# Fitting a nanobody to a DUF3343 protein

A lysine sits on a strand of the DUF3343 domain-containing protein from Gudongella, offering a binder both a greasy stem and a charged tip. Here we follow edits to a nanobody modelled against that site. All structures and binding effects are computed rather than measured.

Target sequence: MKREEYGIITFESTHHAMAAESYLKGQGIFTKTIPTPRDITLSCGLSIMIIKDDIERVKEFRSKGDFRSKAIYSLVIEDGNRKLEMLE

Starting nanobody: QVQLVETGGGLVQAGGSLRLSCAASGNTFNINTMGWYRQAPGKQRELVAAISDDGYAAYADSVQGRFTISRDNAKNAVYLQMNSLTPEDTAVYFCNAFVIGGGGGPDFYDYWGQGTQVTVSS

Predicted complex (target, then binder):
Amino acid sequence: MKREEYGIITFESTHHAMAAESYLKGQGIFTKTIPTPRDITLSCGLSIMIIKDDIERVKEFRSKGDFRSKAIYSLVIEDGNRKLEMLE
Amino acid sequence: QVQLVETGGGLVQAGGSLRLSCAASGNTFNINTMGWYRQAPGKQRELVAAISDDGYAAYADSVQGRFTISRDNAKNAVYLQMNSLTPEDTAVYFCNAFVIGGGGGPDFYDYWGQGTQVTVSS
Repeated sequence: MKREEYGIITFESTHHAMAAESYLKGQGIFTKTIPTPRDITLSCGLSIMIIKDDIERVKEFRSKGDFRSKAIYSLVIEDGNRKLEMLE
Repeated sequence: QVQLVETGGGLVQAGGSLRLSCAASGNTFNINTMGWYRQAPGKQRELVAAISDDGYAAYADSVQGRFTISRDNAKNAVYLQMNSLTPEDTAVYFCNAFVIGGGGGPDFYDYWGQGTQVTVSS
């Protein structure tokens, strides 16, 4: 049984997405900018994917106001099944 | 392992068009996202466009409405149609393939082509 977990950060604008990418990379967090998953609505078309181990650090940066974002999701892929869950 | 080869760059006058192509080879079935990035002299590499494995595309603000990314999964290829080019679009354009989970865990793998020069003259 194979389980993979990632974080997905969504934004209200591409400007916020680019600023967040720059900030998080500067903190040593590996980020990948991707098209926003289609089942996430009311967000701009660019999102940032991160590994599970970085999710709590990213939440802390967000809560301090170090970057602006709309939401943070957990993406779980288990045996080919995909589940998105909003974390905040 | 994924190898990426870009073609289609060159010199074009402002207002003109170019079409970039990128072919992926190797272990290509795990590619989550393909995209195009560019780097102008003295600047950082920046995202131009990305396209998911289900065909959903997203663009940088600077190219929205002028550039179109597309993907041919049968050929493992990604394309960038660039219209209404301006000298500010001058850069080396890099093809990118992003793979997740290929190592049996939650790992990210970025693969890059060597780049193709696009020069837009005024």

Numbering runs sequentially along each chain, not by an antibody scheme. The lysine is target Lys32, met at the start by binder Tyr37, Asn96, Phe98 and Asp110. The binder's CDR3 loop also covers target Tyr6 and Met49, while CDR2 faces target Pro35 and Arg38. Each variant edits the running best, initially the starting nanobody, and is compared with it.

## Methionine in place of Tyr56

Is this edit enhancing, neutral or detrimental for affinity?

Prediction: Enhancing. In CDR2, the tyrosine rests against target Pro35 and Arg38, whereas flexible methionine keeps only Arg38. Binder Asp54 loses its salt bridge to that arginine, and binder Asp53 gains one to target Arg82, so the benefit may come from the loop resettling. This variant becomes the running best.

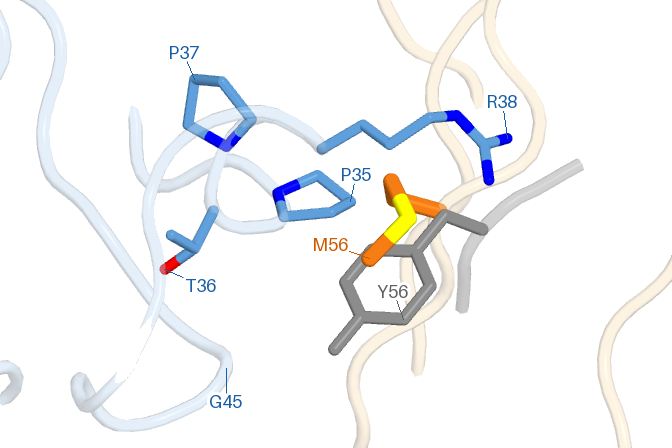
Methionine (orange) in place of Tyr56 (gray), with target residues in blue, including Pro35 and Arg38. Only one of the repeated predictions is pictured each time, with dashes for its possible hydrogen bonds; the text goes by what most predictions agree on, which may be fewer bonds.

## Tyrosine in place of Asp54

Does the binder attach better with tyrosine here?

Prediction: No, it attaches far less well. The CDR2 aspartate makes a backbone hydrogen bond to target Arg38, while tyrosine finds no lasting partner. Binder Thr33 gains contact with target Pro35, but the bridge to target Arg82 disappears. A small acid probably suits these arginines better than a bulky ring.

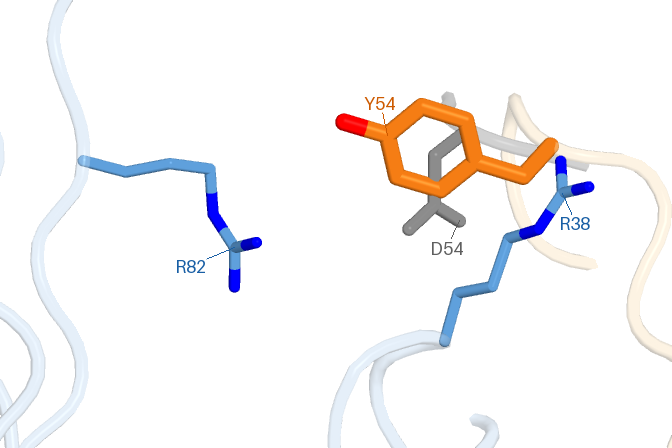
Tyrosine in place of Asp54, with target Arg38 and Arg82.

## Asparagine in place of Ile51

Does binding get worse or better with this variant?

Prediction: Most likely neither. Both side chains at this CDR2 position only graze target Pro35, which may explain why polarity matters little. Binder Asp61 gains packing against target Thr14, but the edit is not kept.

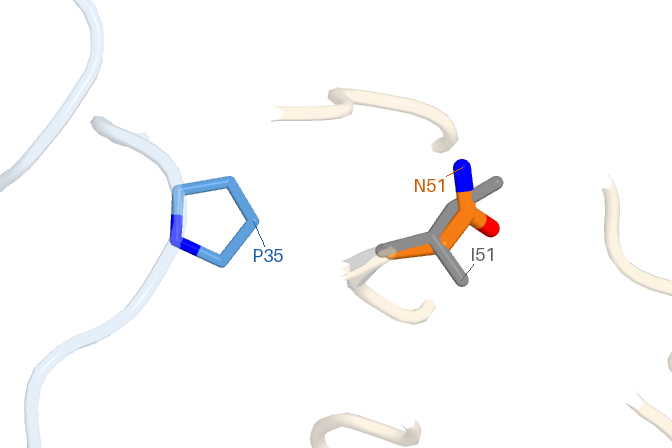
Asparagine in place of binder Ile51, with target Pro35.

## Arginine in place of Phe98

How would you classify this edit's effect on affinity?

Prediction: Strongly detrimental. The CDR3 phenylalanine lies against target Lys32, Ile34 and Met49. With arginine, the nanobody cannot be placed reliably, so its contacts are unknown. A positive charge plausibly fits poorly on a greasy patch beside a lysine.

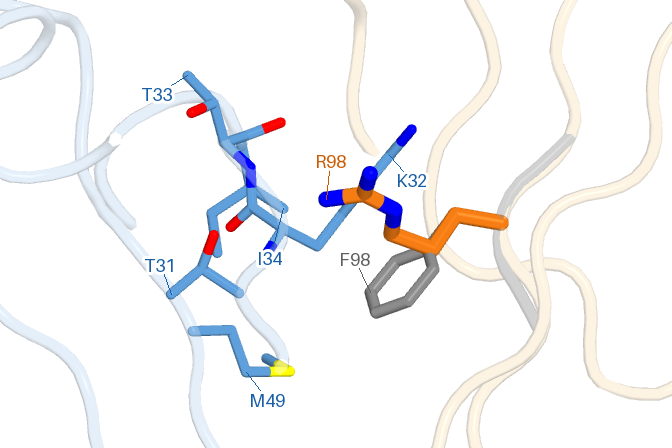
Arginine in place of Phe98, laid onto the earlier design's pose, with target Lys32, Ile34 and Met49.

## Valine in place of Ser52, aspartate in place of Met56

After these edits, does the binder attach better than before?

Prediction: No, much less well. In the running best, these CDR2 residues lean on target Pro35 and Arg38, respectively. The variant yields no trustworthy binding arrangement, and the loss cannot be assigned to either edit.

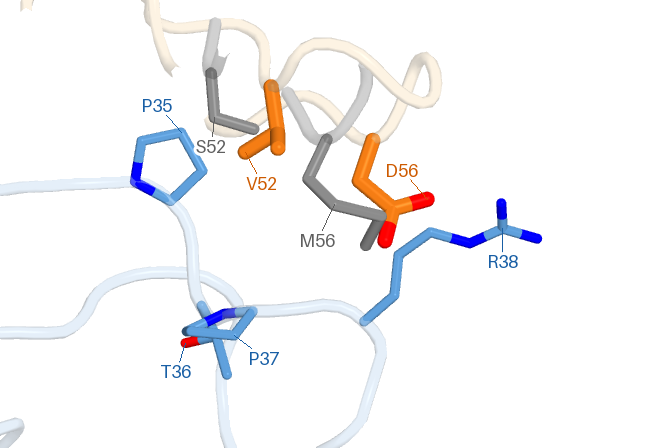
Valine in place of Ser52 and aspartate in place of Met56, with target Pro35 and Arg38.

## Glutamine in place of Ser52

Is binding worse or better with glutamine here?

Prediction: Worse, most likely. Glutamine keeps serine's contact with target Pro35 and adds a hydrogen bond to its backbone. Binder Asp54 also regains its salt bridge to target Arg38. These apparent gains leave the decline unexplained.

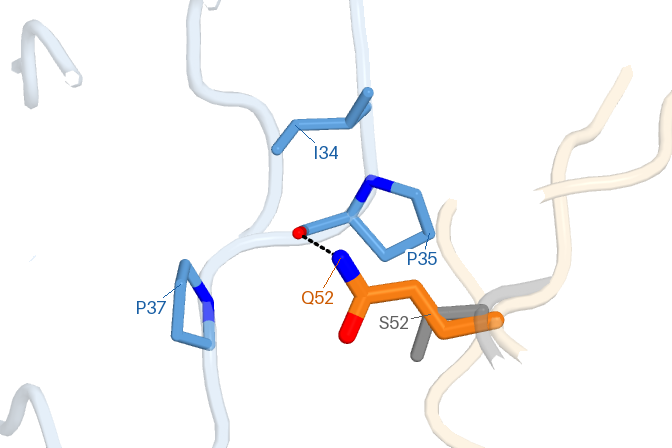
Glutamine in place of Ser52, with target Ile34, Pro35 and Pro37.

## Leucine in place of Gly55, aspartate in place of Ile100

Is this pair enhancing, neutral or detrimental?

Prediction: Strongly detrimental. Binder Gly55 in CDR2 only brushes target Arg38, while Ile100 in CDR3 sits against target Tyr6. The variant has no dependable placement. Losing glycine's flexibility or putting charge on a hydrophobic contact could each be responsible.

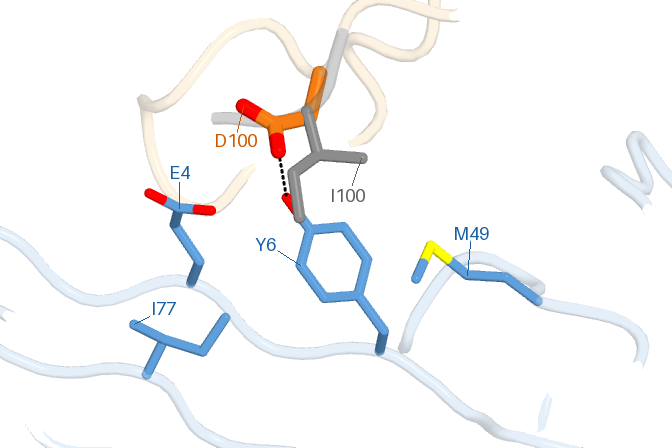
Aspartate in place of Ile100, with target Glu4, Tyr6, Met49 and Ile77.

## Alanine in place of Asn32, serine in place of Asp107

Does the nanobody attach better after these edits?

Prediction: Yes, it attaches better. Binder Asn32 in CDR1 skims target Ile34 and Arg82, and alanine makes no persistent contact. In CDR3, serine touches target Tyr6 more lightly than aspartate does.

Elsewhere, binder Leu47 gains packing against target Thr33, and binder Ile100 against target Met49. The salt bridge from binder Asp54 to target Arg38 returns as the one to Arg82 goes. Smaller side chains may let their neighbours settle, though neither edit can be credited alone. Both join Met56 in the running best.

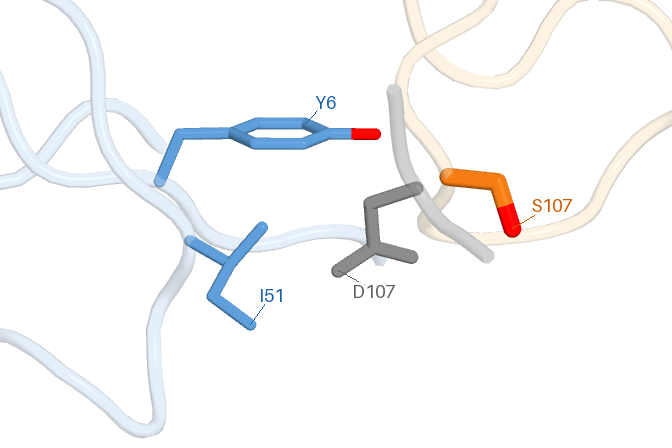
Serine in place of Asp107, with target Tyr6 and Ile51.

## Glutamate in place of Phe108

Can you tell whether binding gets worse or better?

Prediction: Most likely neither. The CDR3 ring nestles among target Tyr6, Phe30, Met49, Ile50 and Ile51. Glutamate holds none of them, and binder Leu47 loses target Leu46. New backbone hydrogen bonds from binder Gly101 and Gly103 to target Glu4 may compensate. The running best keeps Phe108.

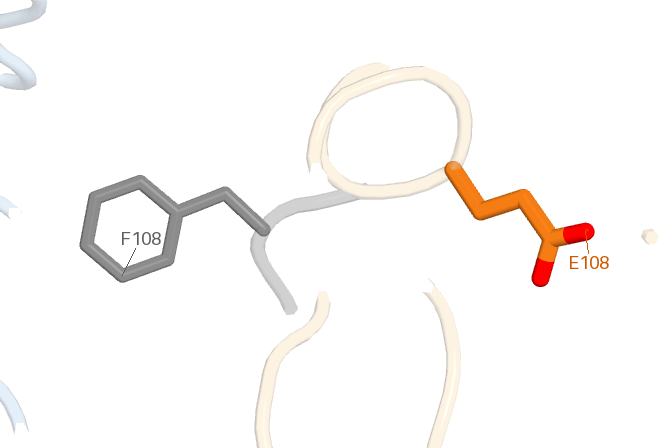
Glutamate in place of Phe108, with the old binder laid onto the new pose and no target residue close enough to draw.

## Valine in place of Thr33, tyrosine in place of Phe98

How would you classify the combined effect on affinity?

Prediction: Strongly detrimental. In CDR1, valine presses against target Pro35, which threonine only grazes. Tyrosine keeps target Lys32 but loses Ile34 and Met49, and framework contacts with target Thr33 and Gly45 also go. Lost hydrophobic packing is a plausible cause, though the edits' shares are unknown.

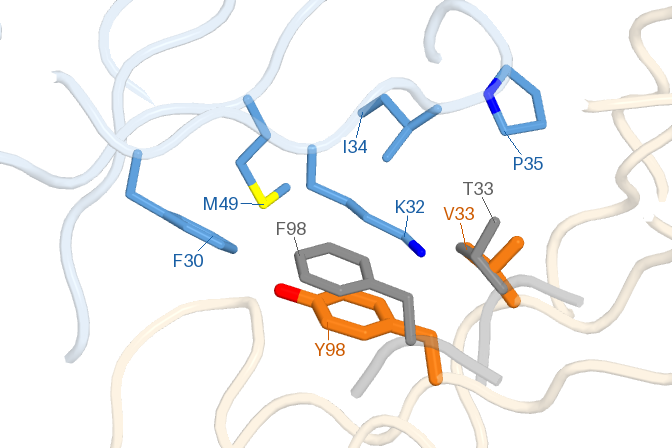
Valine in place of binder Thr33 and tyrosine in place of Phe98, with target Lys32, Ile34, Pro35 and Met49.

## Serine in place of Asp110

Does the binder attach better with serine here?

Prediction: No, far less well. The CDR3 aspartate forms a salt bridge with target Lys32, which short, neutral serine hardly reaches. With no other contact changing, the missing charge pair is the likely reason.

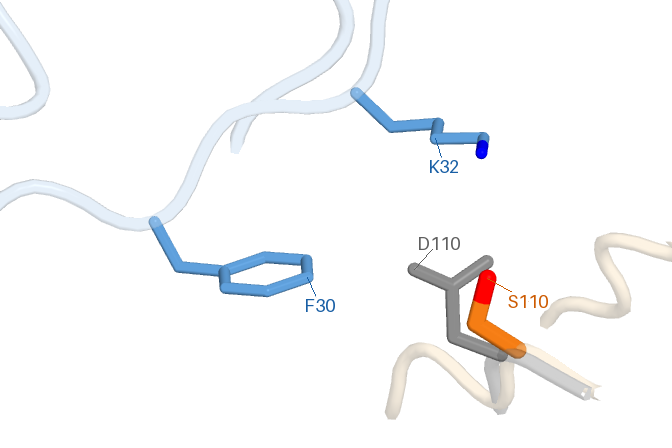
Serine in place of Asp110, with target Phe30 and Lys32.

## Glutamine in place of Asp54

Does this variant bind worse or better?

Prediction: Worse, most likely. Aspartate now holds target Arg38 through both a backbone hydrogen bond and a salt bridge. Glutamine still hydrogen-bonds to the arginine and lies against it, but a neutral amide seems an incomplete substitute. Binder Ala58 also loses target Gly45.

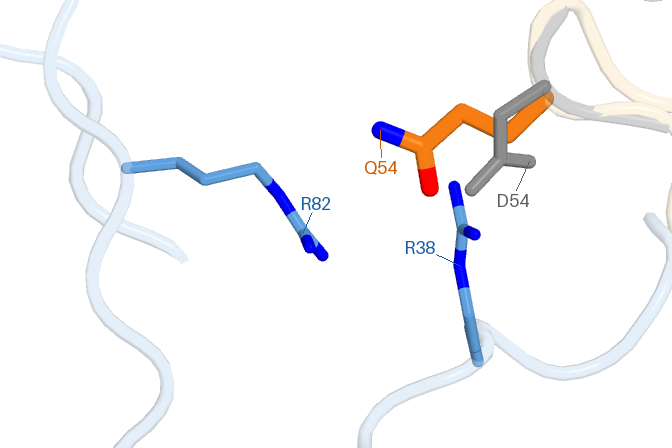
Glutamine in place of Asp54, with target Arg38 and Arg82.

## Alanine in place of Ser52, methionine in place of Phe108

Are these edits enhancing, neutral or detrimental?

Prediction: Neutral. Alanine rests on target Pro35, which serine now only brushes, and binder Asp61 gains packing against target Thr14. Methionine reaches the same target residues as phenylalanine, suggesting that a flexible hydrophobic chain can stand in for the ring. Neither edit is kept.

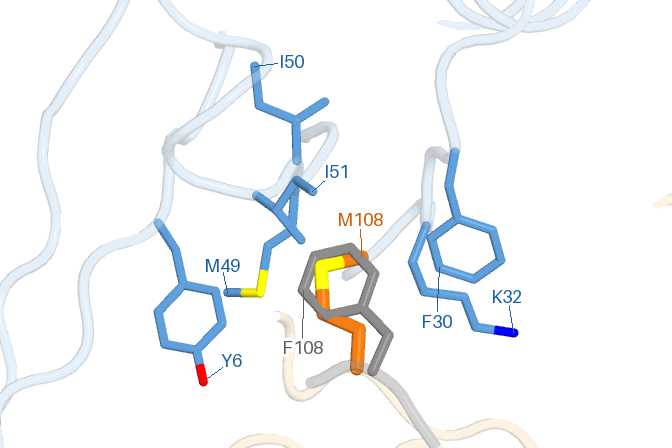
Methionine in place of Phe108, with target Tyr6, Phe30, Met49 and Ile51.

## Tyrosine in place of Phe98, lysine in place of Pro106

Does this CDR3 pair make the binder attach better?

Prediction: No, it attaches less well. This time tyrosine preserves the contacts with target Lys32, Ile34 and Met49. Proline skims target Glu4 and Tyr6, and lysine only Glu4. The contacts explain little, though the added hydroxyl or a looser loop could be costly.

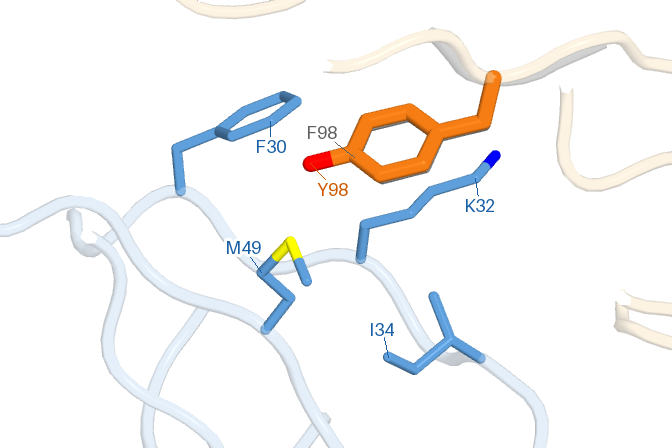
Tyrosine in place of Phe98, with target Phe30, Lys32, Ile34 and Met49.

## Aspartate in place of Ser52, threonine in place of Phe108

Is binding worse or better with both edits?

Prediction: Most likely neither. Aspartate meets target Pro35 more fully than serine, while threonine retains only target Phe30 from the ring's partners. Binder Leu47 loses target Leu46. New packing, of binder Phe98 on target Phe30 and binder Asp54 on target Arg38, may offset the losses. The running best stands.

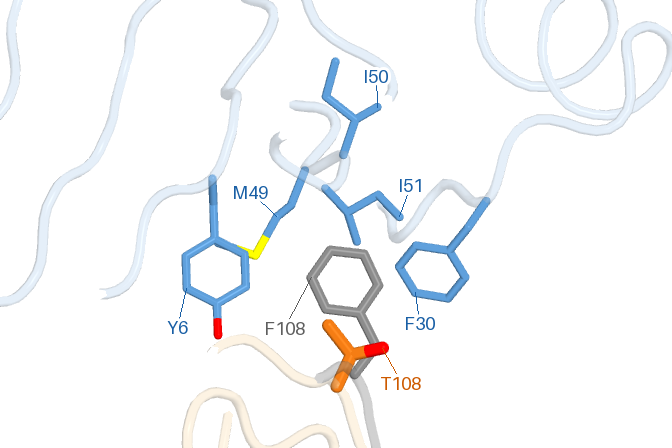
Threonine in place of Phe108, with target Tyr6, Phe30 and Met49.

## Threonine in place of Ser52, arginine in place of Phe108

How would you classify this pair's effect on affinity?

Prediction: Strongly detrimental. Threonine firms up the contact with target Pro35, but arginine loses the ring's partners, while binder Gly101 gains a backbone hydrogen bond to target Glu4. Glutamate sheds the same packing harmlessly, so that loss alone is a poor explanation. Arginine's charge or threonine's branching may matter.

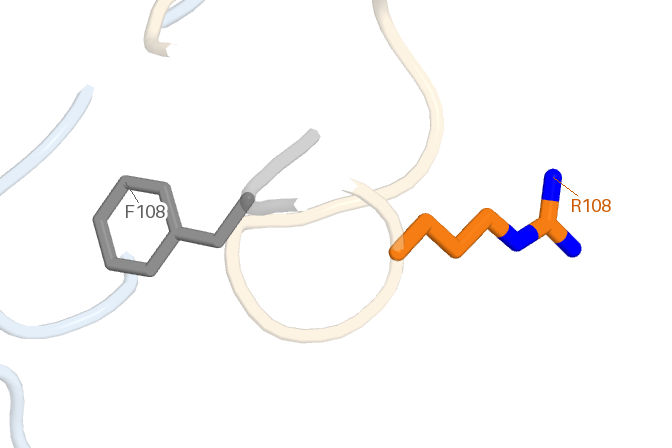
Arginine in place of Phe108, with the old binder laid onto the new pose and no target residue near enough to show.

## Aspartate in place of Met56, glycine in place of Asp110

Does the binder attach better after these edits?

Prediction: No, far less well. Aspartate keeps methionine's contact with target Arg38 and adds a salt bridge, but glycine abandons the bridge to target Lys32. Binder Ala58 and Ile100 lose target Pro35 and Tyr6, respectively, while binder Ala60 gains target Met18. Given the earlier serine result, removing Asp110 could suffice, though Asp56 may contribute.

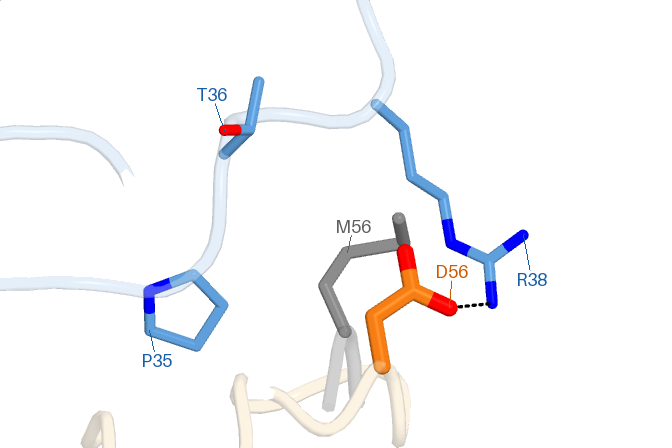
Aspartate in place of Met56, with target Pro35, Thr36 and Arg38.

## Histidine in place of Ile51, glycine in place of Asp54

Does binding get worse or better with this CDR2 pair?

Prediction: Much worse, most likely. Histidine, like isoleucine, scarcely meets target Pro35, while glycine gives up the bonds to target Arg38. Binder Ser107 settles against target Tyr6, and binder Phe108 loses target Ile50. The other variants at position 54 make glycine the likelier cause, although it is not tested alone.

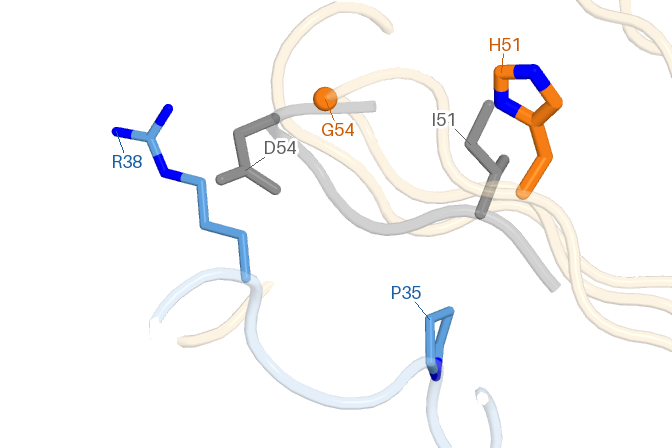
Histidine in place of binder Ile51 and glycine in place of Asp54, with target Pro35 and Arg38.

## The overall best

The best design carries methionine in place of Tyr56, alanine in place of Asn32 and serine in place of Asp107. It is predicted to bind far better than the start, with a confidently modelled interface.

Final nanobody: QVQLVETGGGLVQAGGSLRLSCAASGNTFNIATMGWYRQAPGKQRELVAAISDDGMAAYADSVQGRFTISRDNAKNAVYLQMNSLTPEDTAVYFCNAFVIGGGGGPSFYDYWGQGTQVTVSS

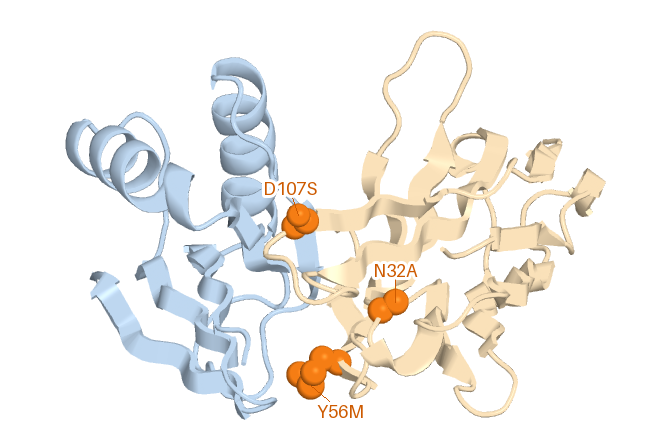
The final complex, with the target pale blue, the binder pale orange and side chains that differ from the start as orange spheres.

## What this target wants

The predictions favor aspartate at binder positions 110 and 54, facing target Lys32 and Arg38. Every variant replacing either fares worse. They also favor phenylalanine at 98, over target Lys32, Ile34 and Met49, and methionine over tyrosine at 56. Hydrophobic Ile100 and the small Ala32 and Ser107 look worth keeping, though that evidence comes from paired edits.

Binder position 108 is more forgiving than its contacts suggest, with glutamate, methionine and threonine all appearing in neutral variants. The predictions argue against arginine at 98 and glutamine at 52. Less certainly, because other edits accompany them, they also discourage tyrosine at 98, arginine at 108, aspartate at 56 or 100, and valine or threonine at 52.